The target is a Dabb family protein from Enterobacterales, or possibly one domain of it, with this sequence: MRYIQEYCNTATYFLSYLGRIRFQEPCMIRHILLLKFTSDIKEQQLAAIKEAFIFIQHQIKGIFSVEWGNNISSENKNKGFTHAVTITFYDHKTLSNYLSHPAHNKLKELILDSVEDIIVFDYEVA

The binder is a nanobody, and it starts as: QVQLQESGGGLVQPGGSLRLSCIASGRTSSLLTMGWFRQVPGKERTFVSGIILLYDFTYYVNSVKGRFTISRDRAKNTVYLQMNSLKPEDTAVYYCAARESVDGPYYWGQGTQVTVSS

The predicted pose of the binder on its target:
Amino acid sequence: MRYIQEYCNTATYFLSYLGRIRFQEPCMIRHILLLKFTSDIKEQQLAAIKEAFIFIQHQIKGIFSVEWGNNISSENKNKGFTHAVTITFYDHKTLSNYLSHPAHNKLKELILDSVEDIIVFDYEVA
Amino acid sequence: QVQLQESGGGLVQPGGSLRLSCIASGRTSSLLTMGWFRQVPGKERTFVSGIILLYDFTYYVNSVKGRFTISRDRAKNTVYLQMNSLKPEDTAVYYCAARESVDGPYYWGQGTQVTVSS
Repeated sequence: MRYIQEYCNTATYFLSYLGRIRFQEPCMIRHILLLKFTSDIKEQQLAAIKEAFIFIQHQIKGIFSVEWGNNISSENKNKGFTHAVTITFYDHKTLSNYLSHPAHNKLKELILDSVEDIIVFDYEVA
Repeated sequence: QVQLQESGGGLVQPGGSLRLSCIASGRTSSLLTMGWFRQVPGKERTFVSGIILLYDFTYYVNSVKGRFTISRDRAKNTVYLQMNSLKPEDTAVYYCAARESVDGPYYWGQGTQVTVSS
């Protein structure tokens, strides 16, 4: 059963078959973390943190993808944030479930002593 | 080089329990993760459970969550898989696996048979 728009930023179709006005759009959510690590971070710690982020998609339903990357910008505007994690969720409900999930809480504990600062940015994917 | 040796397999009735052990030896200080895969005849090895050694962060395939628990003894370089509420579909050869990086190849043990049957 598919009556609804394909993307958040495209023309929205209501359920014309049922005569209903759309009140909720199934938009993917991009959850972005920019990570600034402590100066004493070791390569082994970075690899372990990367593994934890990559594997969380297999522990929590509703994750479309997890991406990990190093900053490659030469503009010197990264402000000490050297790595990014982008988690794409199928919808807002699955993001909400992720944020309260025990695996997410364990991940936060895992990185607590290694991370100096985090920027979190969420947006709806069109 | 890393060598892995499994033990603890056997025959058990449905609903029973087993504990698998995997001892790692050699240059183990570079290992990132250890874990367990399983294989039935004619099929590929499939992931069961893993642990990130630096942080003891554990993960499981959905079919074993709540029934299996991975743990380790850091002093003995040993990883365990406690398998409870075993079902006939858990019957397989269980392999210990380890790797040094997220995208790197696995080191493998020789496997231990687990058979769940009446």

Residues are numbered sequentially along each chain, not by an antibody scheme. All structures and outcomes here are predicted by computation, and none has been measured.

The site is mostly helical. One stretch of the target runs from Gln44 to Gln59, with the small Ala47, Ala48 and Ala52, the charged Lys50 and Glu51, and the aromatic Phe55. Another contributes Lys106 and Leu110. The starting binder meets this surface mainly through Leu32 and Thr33 in CDR1, Ile52, Leu54, Tyr55, Phe57 and Tyr59 in CDR2, and Arg99 and Val102 in CDR3. Each candidate mutates the best design so far, initially this starting binder, and is compared with it.

Does Tyr55Trp affect how the binder binds the target? It seems to: predicted binding weakens. The binder's Tyr55 lies against target Ala48 and Leu110, bridging the two helical stretches. With tryptophan, the complex can no longer be modelled reliably, so there are no new contacts to inspect. The larger ring may not fit that space, and tyrosine stays.

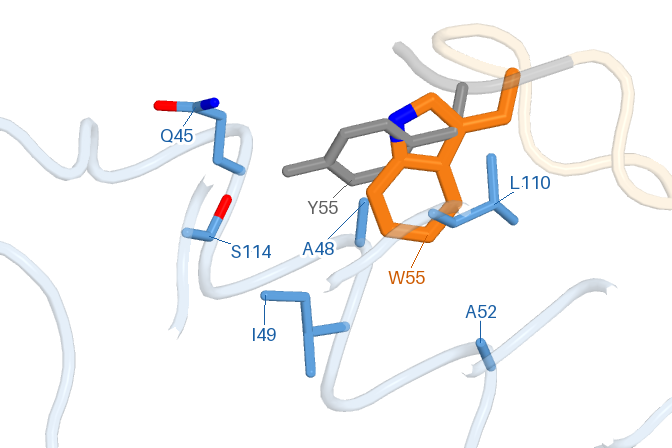
Tyr55Trp near target Ala48 and Leu110, with the old side chain in gray, the new one in orange and target residues in blue. Each close-up shows one of several predicted models, with close polar atoms joined by dashes; the description keeps to bonds found in a majority of the models.

Does Leu31Phe strengthen binding to the target? No, predicted binding stays about the same. This CDR1 residue only grazes target Gln44, whether it is leucine or phenylalanine. It probably sits too far out for extra hydrophobic surface to matter, and the mutation is not kept.

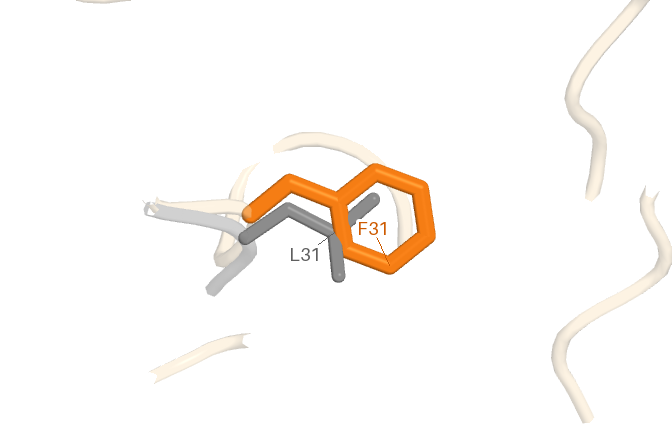
Leu31Phe, with no target residue near enough to be drawn.

If Thr33Glu were the only difference from the best design so far, would binding remain the same? No, it is predicted to drop sharply. The binder's Thr33 touches target Glu51, and the glutamate version yields no dependable arrangement of the two proteins. A longer, negative side chain would likely repel Glu51 and could disturb its salt bridge with the binder's Arg99.

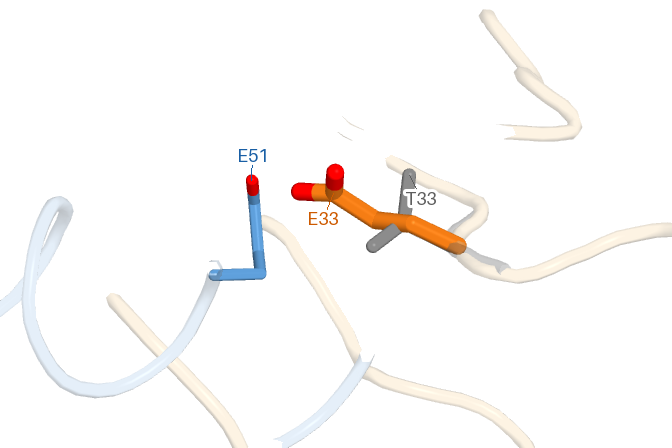
Thr33Glu beside target Glu51.

Would Leu32Ile + Tyr55His be a stronger or a weaker candidate? Much weaker, the prediction says. The binder's Leu32 covers target Ala47 and Ala48, while Tyr55 reaches Ala48 and Leu110. After the change, the binder's placement is uncertain. Isoleucine branches closer to the backbone and histidine is smaller and more polar than tyrosine, so either could spoil the fit around target Ala48. The pair does not tell us which.

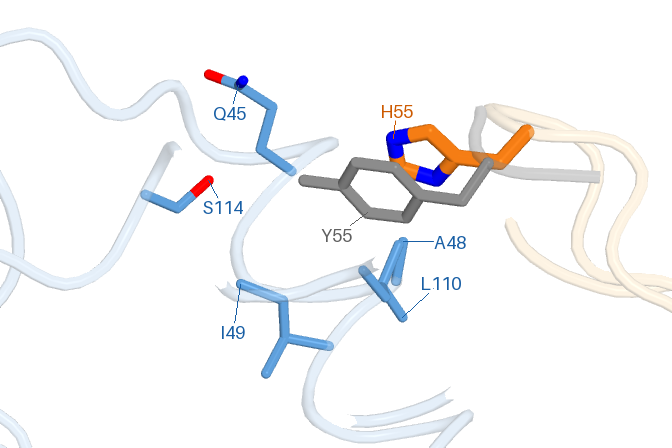
Tyr55His, one mutation of the pair, near target Ala48 and Leu110.

Does Val102Pro make a difference to binding? It seems to: predicted binding improves greatly. Valine in this CDR3 position rests against target Lys50 and Glu51, and proline keeps that contact while also reaching Ala47. Elsewhere, the binder's Thr33 now hydrogen-bonds to target Glu51, and its Tyr59 touches target Ala52 and hydrogen-bonds to that residue's backbone. Proline restricts the backbone, so it may hold CDR3 in a shape that seats the whole binder better. This becomes the best design so far.

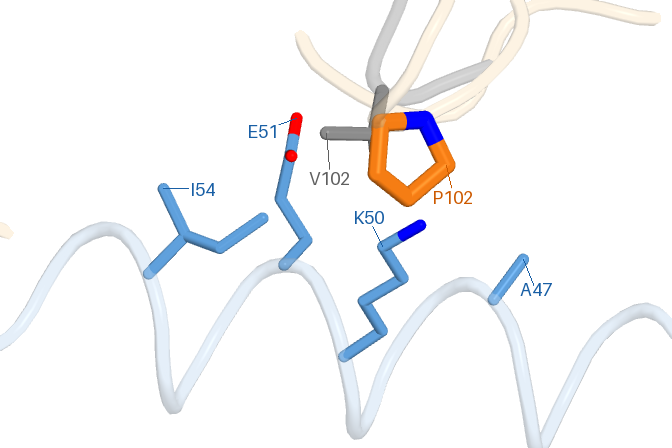
Val102Pro beside target Ala47, Lys50, Glu51 and Ile54.

Does Ile52Pro strengthen binding? No, predicted binding gets far weaker. The binder's Ile52 sits centrally, against target Ala48, Glu51 and Ala52, and with proline no trustworthy complex emerges. Proline has less reach and no backbone NH, so it may both leave a gap and distort CDR2.

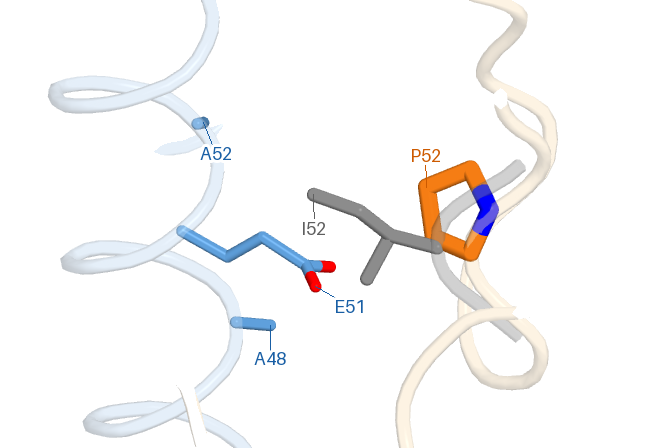
Ile52Pro facing target Ala48, Glu51 and Ala52.

With Leu32His as the only difference, would binding remain the same? No, it is expected to fall steeply. The binder's Leu32 now contacts target Ala47, Ala48 and Glu51, whereas the histidine version has no well-defined position on the target. Alanine methyl groups offer a polar ring nothing to hydrogen-bond with, which may be why leucine suits this spot better.

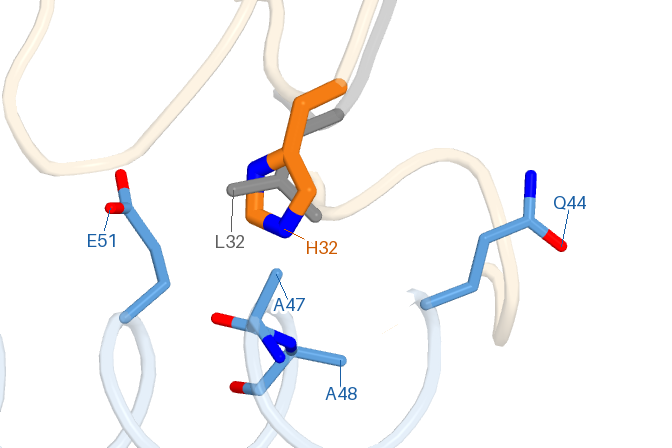
Leu32His near target Gln44, Ala47, Ala48 and Glu51.

Would Ile52Met make a stronger or a weaker candidate? Far weaker, by prediction. Methionine still touches target Ala48 but gives up isoleucine's contacts with Glu51 and Ala52. The binder's Leu54 also leaves target Ala48, and its Tyr59 loses the hydrogen bond to the backbone of target Ala52. Being hydrophobic is apparently not enough here: the compact, branched shape of isoleucine seems to support its neighbours' contacts too.

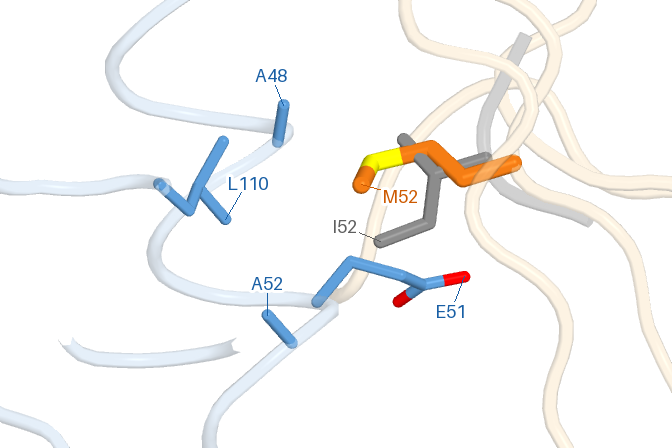
Ile52Met with target Ala48, Glu51, Ala52 and Leu110.

Does Leu32Ala + Arg99Pro affect binding? It appears so: predicted binding weakens. Alanine keeps target Ala47 and Ala48, trading Glu51 for Gln44. Proline touches target Glu51 but cannot make arginine's salt bridge, and the binder's Thr33 loses its hydrogen bond to the same glutamate. The binder's Leu54 leaves target Gln44 and Gln45, while new hydrogen bonds form from the binder's backbone to target Gln44 and Gln59. Depriving Glu51 of its polar partners is a plausible cost, though neither mutation is tested alone.

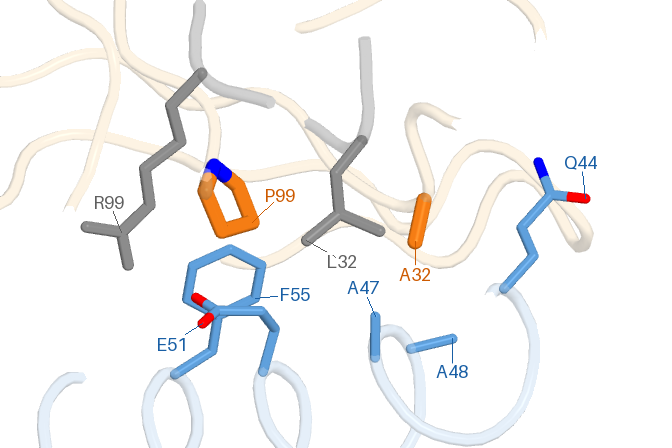
Leu32Ala + Arg99Pro around target Gln44, Ala47, Ala48, Glu51 and Phe55.

Does Ile52Val + Phe57Arg strengthen binding? No, computed binding becomes much weaker. Valine keeps target Ala48 and Glu51 and picks up Phe55, but loses Ala52. Arginine stays against target Leu110 and hydrogen-bonds to the backbone of Lys106, yet it too loses Ala52, which phenylalanine touched. The binder's Tyr55 gains a hydrogen bond to target Gln45, while its Tyr59 loses the one to target Ala52. Thinner packing at the centre could be responsible, as could a positive charge placed near target Lys106.

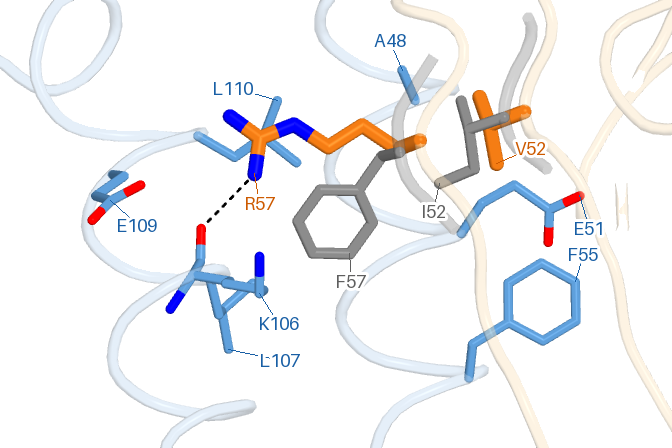
Ile52Val + Phe57Arg among target Ala48, Glu51, Phe55, Lys106 and Leu110.

If Leu32Ala + Tyr55His were the only differences, would binding hold steady? No, a large decrease is predicted. The binder's Leu32 and Tyr55 both normally cover target Ala48, and with both made smaller the model cannot place the binder with confidence. Ala32 allowed a defined complex when paired with Pro99, whereas neither pair containing His55 gives one. That casts suspicion on His55 without isolating it.

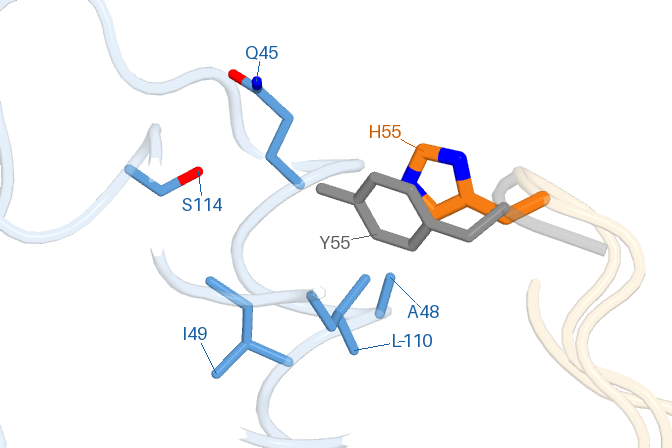
Tyr55His, from the pair with Leu32Ala, near target Gln45, Ala48 and Leu110.

Would Phe57His be a stronger or a weaker candidate? Stronger, the prediction suggests. Histidine keeps phenylalanine's contacts with target Lys106 and Leu110 but lets go of Ala52, and the binder's Tyr59 loses its hydrogen bond to that alanine. In return, the binder's Ile52 reaches target Phe55, while its Asn62 touches target Gln59 and the backbone of its Tyr60 hydrogen-bonds there. A smaller ring, usually uncharged, may let this side of the binder settle closer. That hydrogen bond to target Ala52 is evidently dispensable, so its loss alone is unlikely to explain the earlier declines. His57 is carried forward.

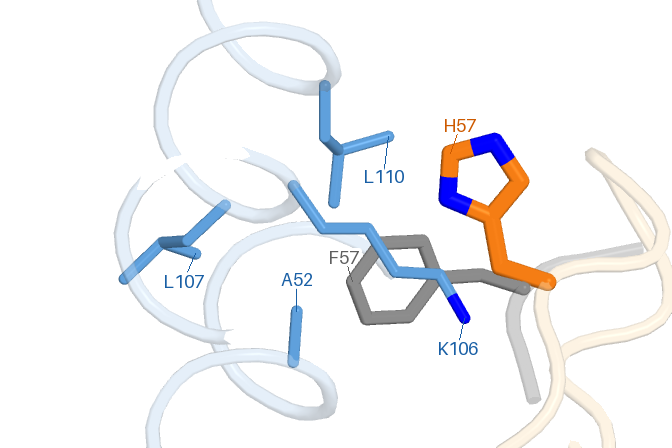
Phe57His beside target Ala52, Lys106, Leu107 and Leu110.

Does Pro102Asp affect binding? It seems to: predicted binding weakens greatly. Aspartate retains proline's contacts with target Ala47, Lys50 and Glu51, and even adds a salt bridge to Lys50. However, the binder loses the hydrogen bonds from Thr33 to target Glu51 and from the Thr58 backbone to target Lys106. A looser loop, or a negative charge next to target Glu51, may cost more than the salt bridge provides.

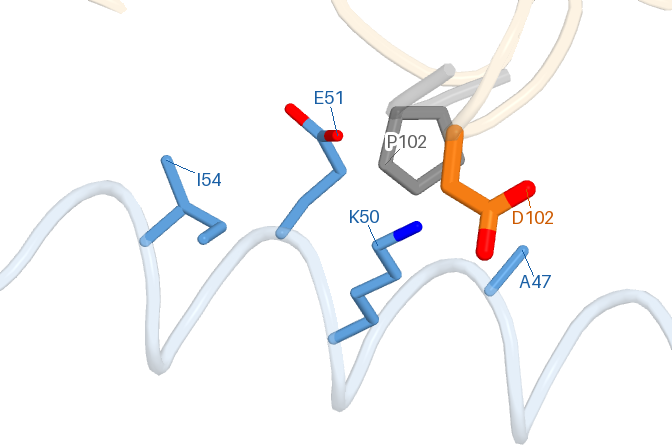
Pro102Asp near target Ala47, Lys50, Glu51 and Ile54.

Does Pro102Leu strengthen binding? No, it is predicted to get much weaker. Where proline fits against target Ala47, Lys50 and Glu51, leucine leaves the complex without a reliable model. Since leucine is uncharged, repulsion cannot explain every loss at this position. Proline's compactness and rigidity look like the more general explanation.

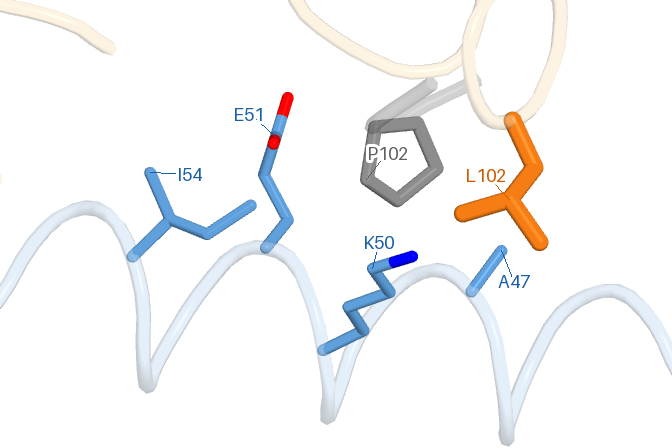
Pro102Leu laid onto the earlier design's pose, near target Ala47, Lys50, Glu51 and Ile54.

If Thr33Ser + Tyr59Leu were the only differences, would binding remain the same? No, it is predicted to increase. Serine preserves threonine's hydrogen bond to target Glu51 and lies against that residue instead of Phe55. Leucine keeps tyrosine's contacts with target Phe55 and Gln59, though not Ala52. The binder's Thr58 gains a hydrogen bond to target Lys106, while its Ile52 and Asn62 leave target Phe55 and Gln59, respectively. Smaller side chains may ease the fit while preserving the useful chemistry, but the credit cannot be divided. Both mutations join the best design so far.

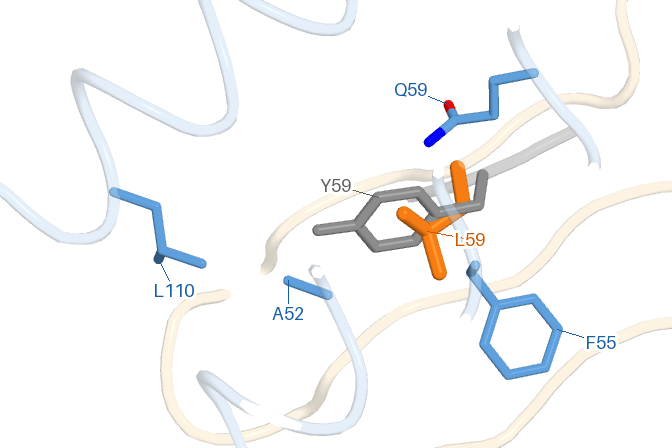
Tyr59Leu, one mutation of the pair, with target Ala52, Phe55, Gln59 and Leu110.

Would Pro102Ala + Asp103Glu be a stronger or a weaker candidate? Weaker, according to the prediction. Proline here touches target Ala47 and Lys50, while alanine touches Lys50 and Glu51. The binder's Glu103 maintains the salt bridge that Asp103 makes with target Lys50. With that charge pair intact, losing proline is the likelier cause, although the longer acid could contribute. The pair is dropped.

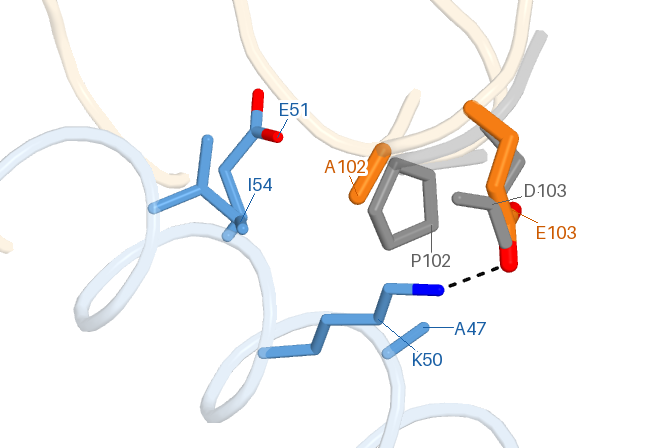
Pro102Ala + Asp103Glu beside target Ala47, Lys50, Glu51 and Ile54.

Does Leu54Ile affect binding? It doesn't appear to: the prediction is about the same. Both side chains lie against target Gln44, Gln45 and Ala48, and a new contact between the binder's Asn62 and target Lys61 brings no clear benefit. This position seems to accept either branching pattern, and leucine stays.

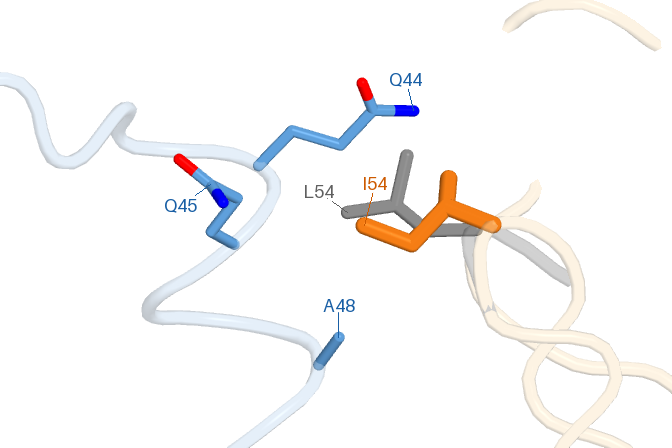
Leu54Ile near target Gln44, Gln45 and Ala48.

The best design overall carries Thr33Ser + Phe57His + Tyr59Leu + Val102Pro. It is predicted to bind far better than the starting binder, with a confidently modelled interface. Its sequence is: QVQLQESGGGLVQPGGSLRLSCIASGRTSSLLSMGWFRQVPGKERTFVSGIILLYDHTLYVNSVKGRFTISRDRAKNTVYLQMNSLKPEDTAVYYCAARESPDGPYYWGQGTQVTVSS

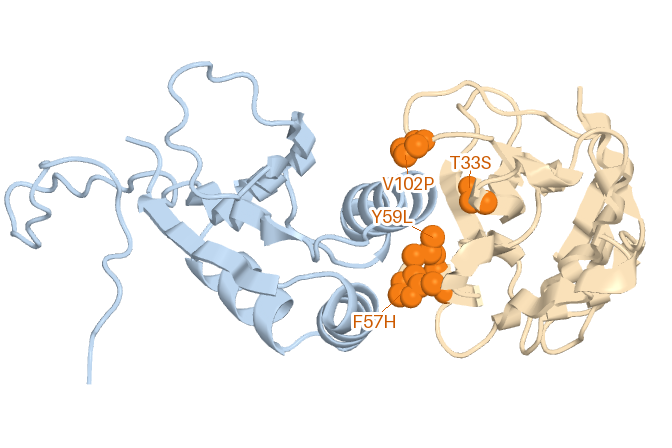
The whole final complex, with the target in pale blue, the binder in pale orange and the side chains that differ from the start as orange spheres.

What does this target want from a binder? The predictions favor close hydrophobic cover of target Ala47, Ala48 and Ala52, supplied by the binder's Leu32, Ile52 and Leu54, with Tyr55 reaching across to target Leu110. Around target Glu51 they favor a small hydroxyl side chain at binder position 33 and the positive Arg99. In CDR3, they favor proline at 102, beside an acid at 103 that pairs with target Lys50. The binder's His57 and Thr58 engage target Lys106, while its Leu59 and framework Phe47 meet target Phe55, and its Tyr60 backbone hydrogen-bonds to target Gln59.

The predictions argue against acids at binder positions 33 and 102, histidine at 32, tryptophan at 55, and replacing Ile52 or Pro102. Histidine at 55 and arginine at 57 are suspect, though seen only in pairs, while positions 31 and 54 tolerate the swaps tried. Overall, the predictions favor compact side chains that fit the helical surface and keep polar partners on target Glu51, and an added salt bridge or hydrogen bond does not guarantee a gain.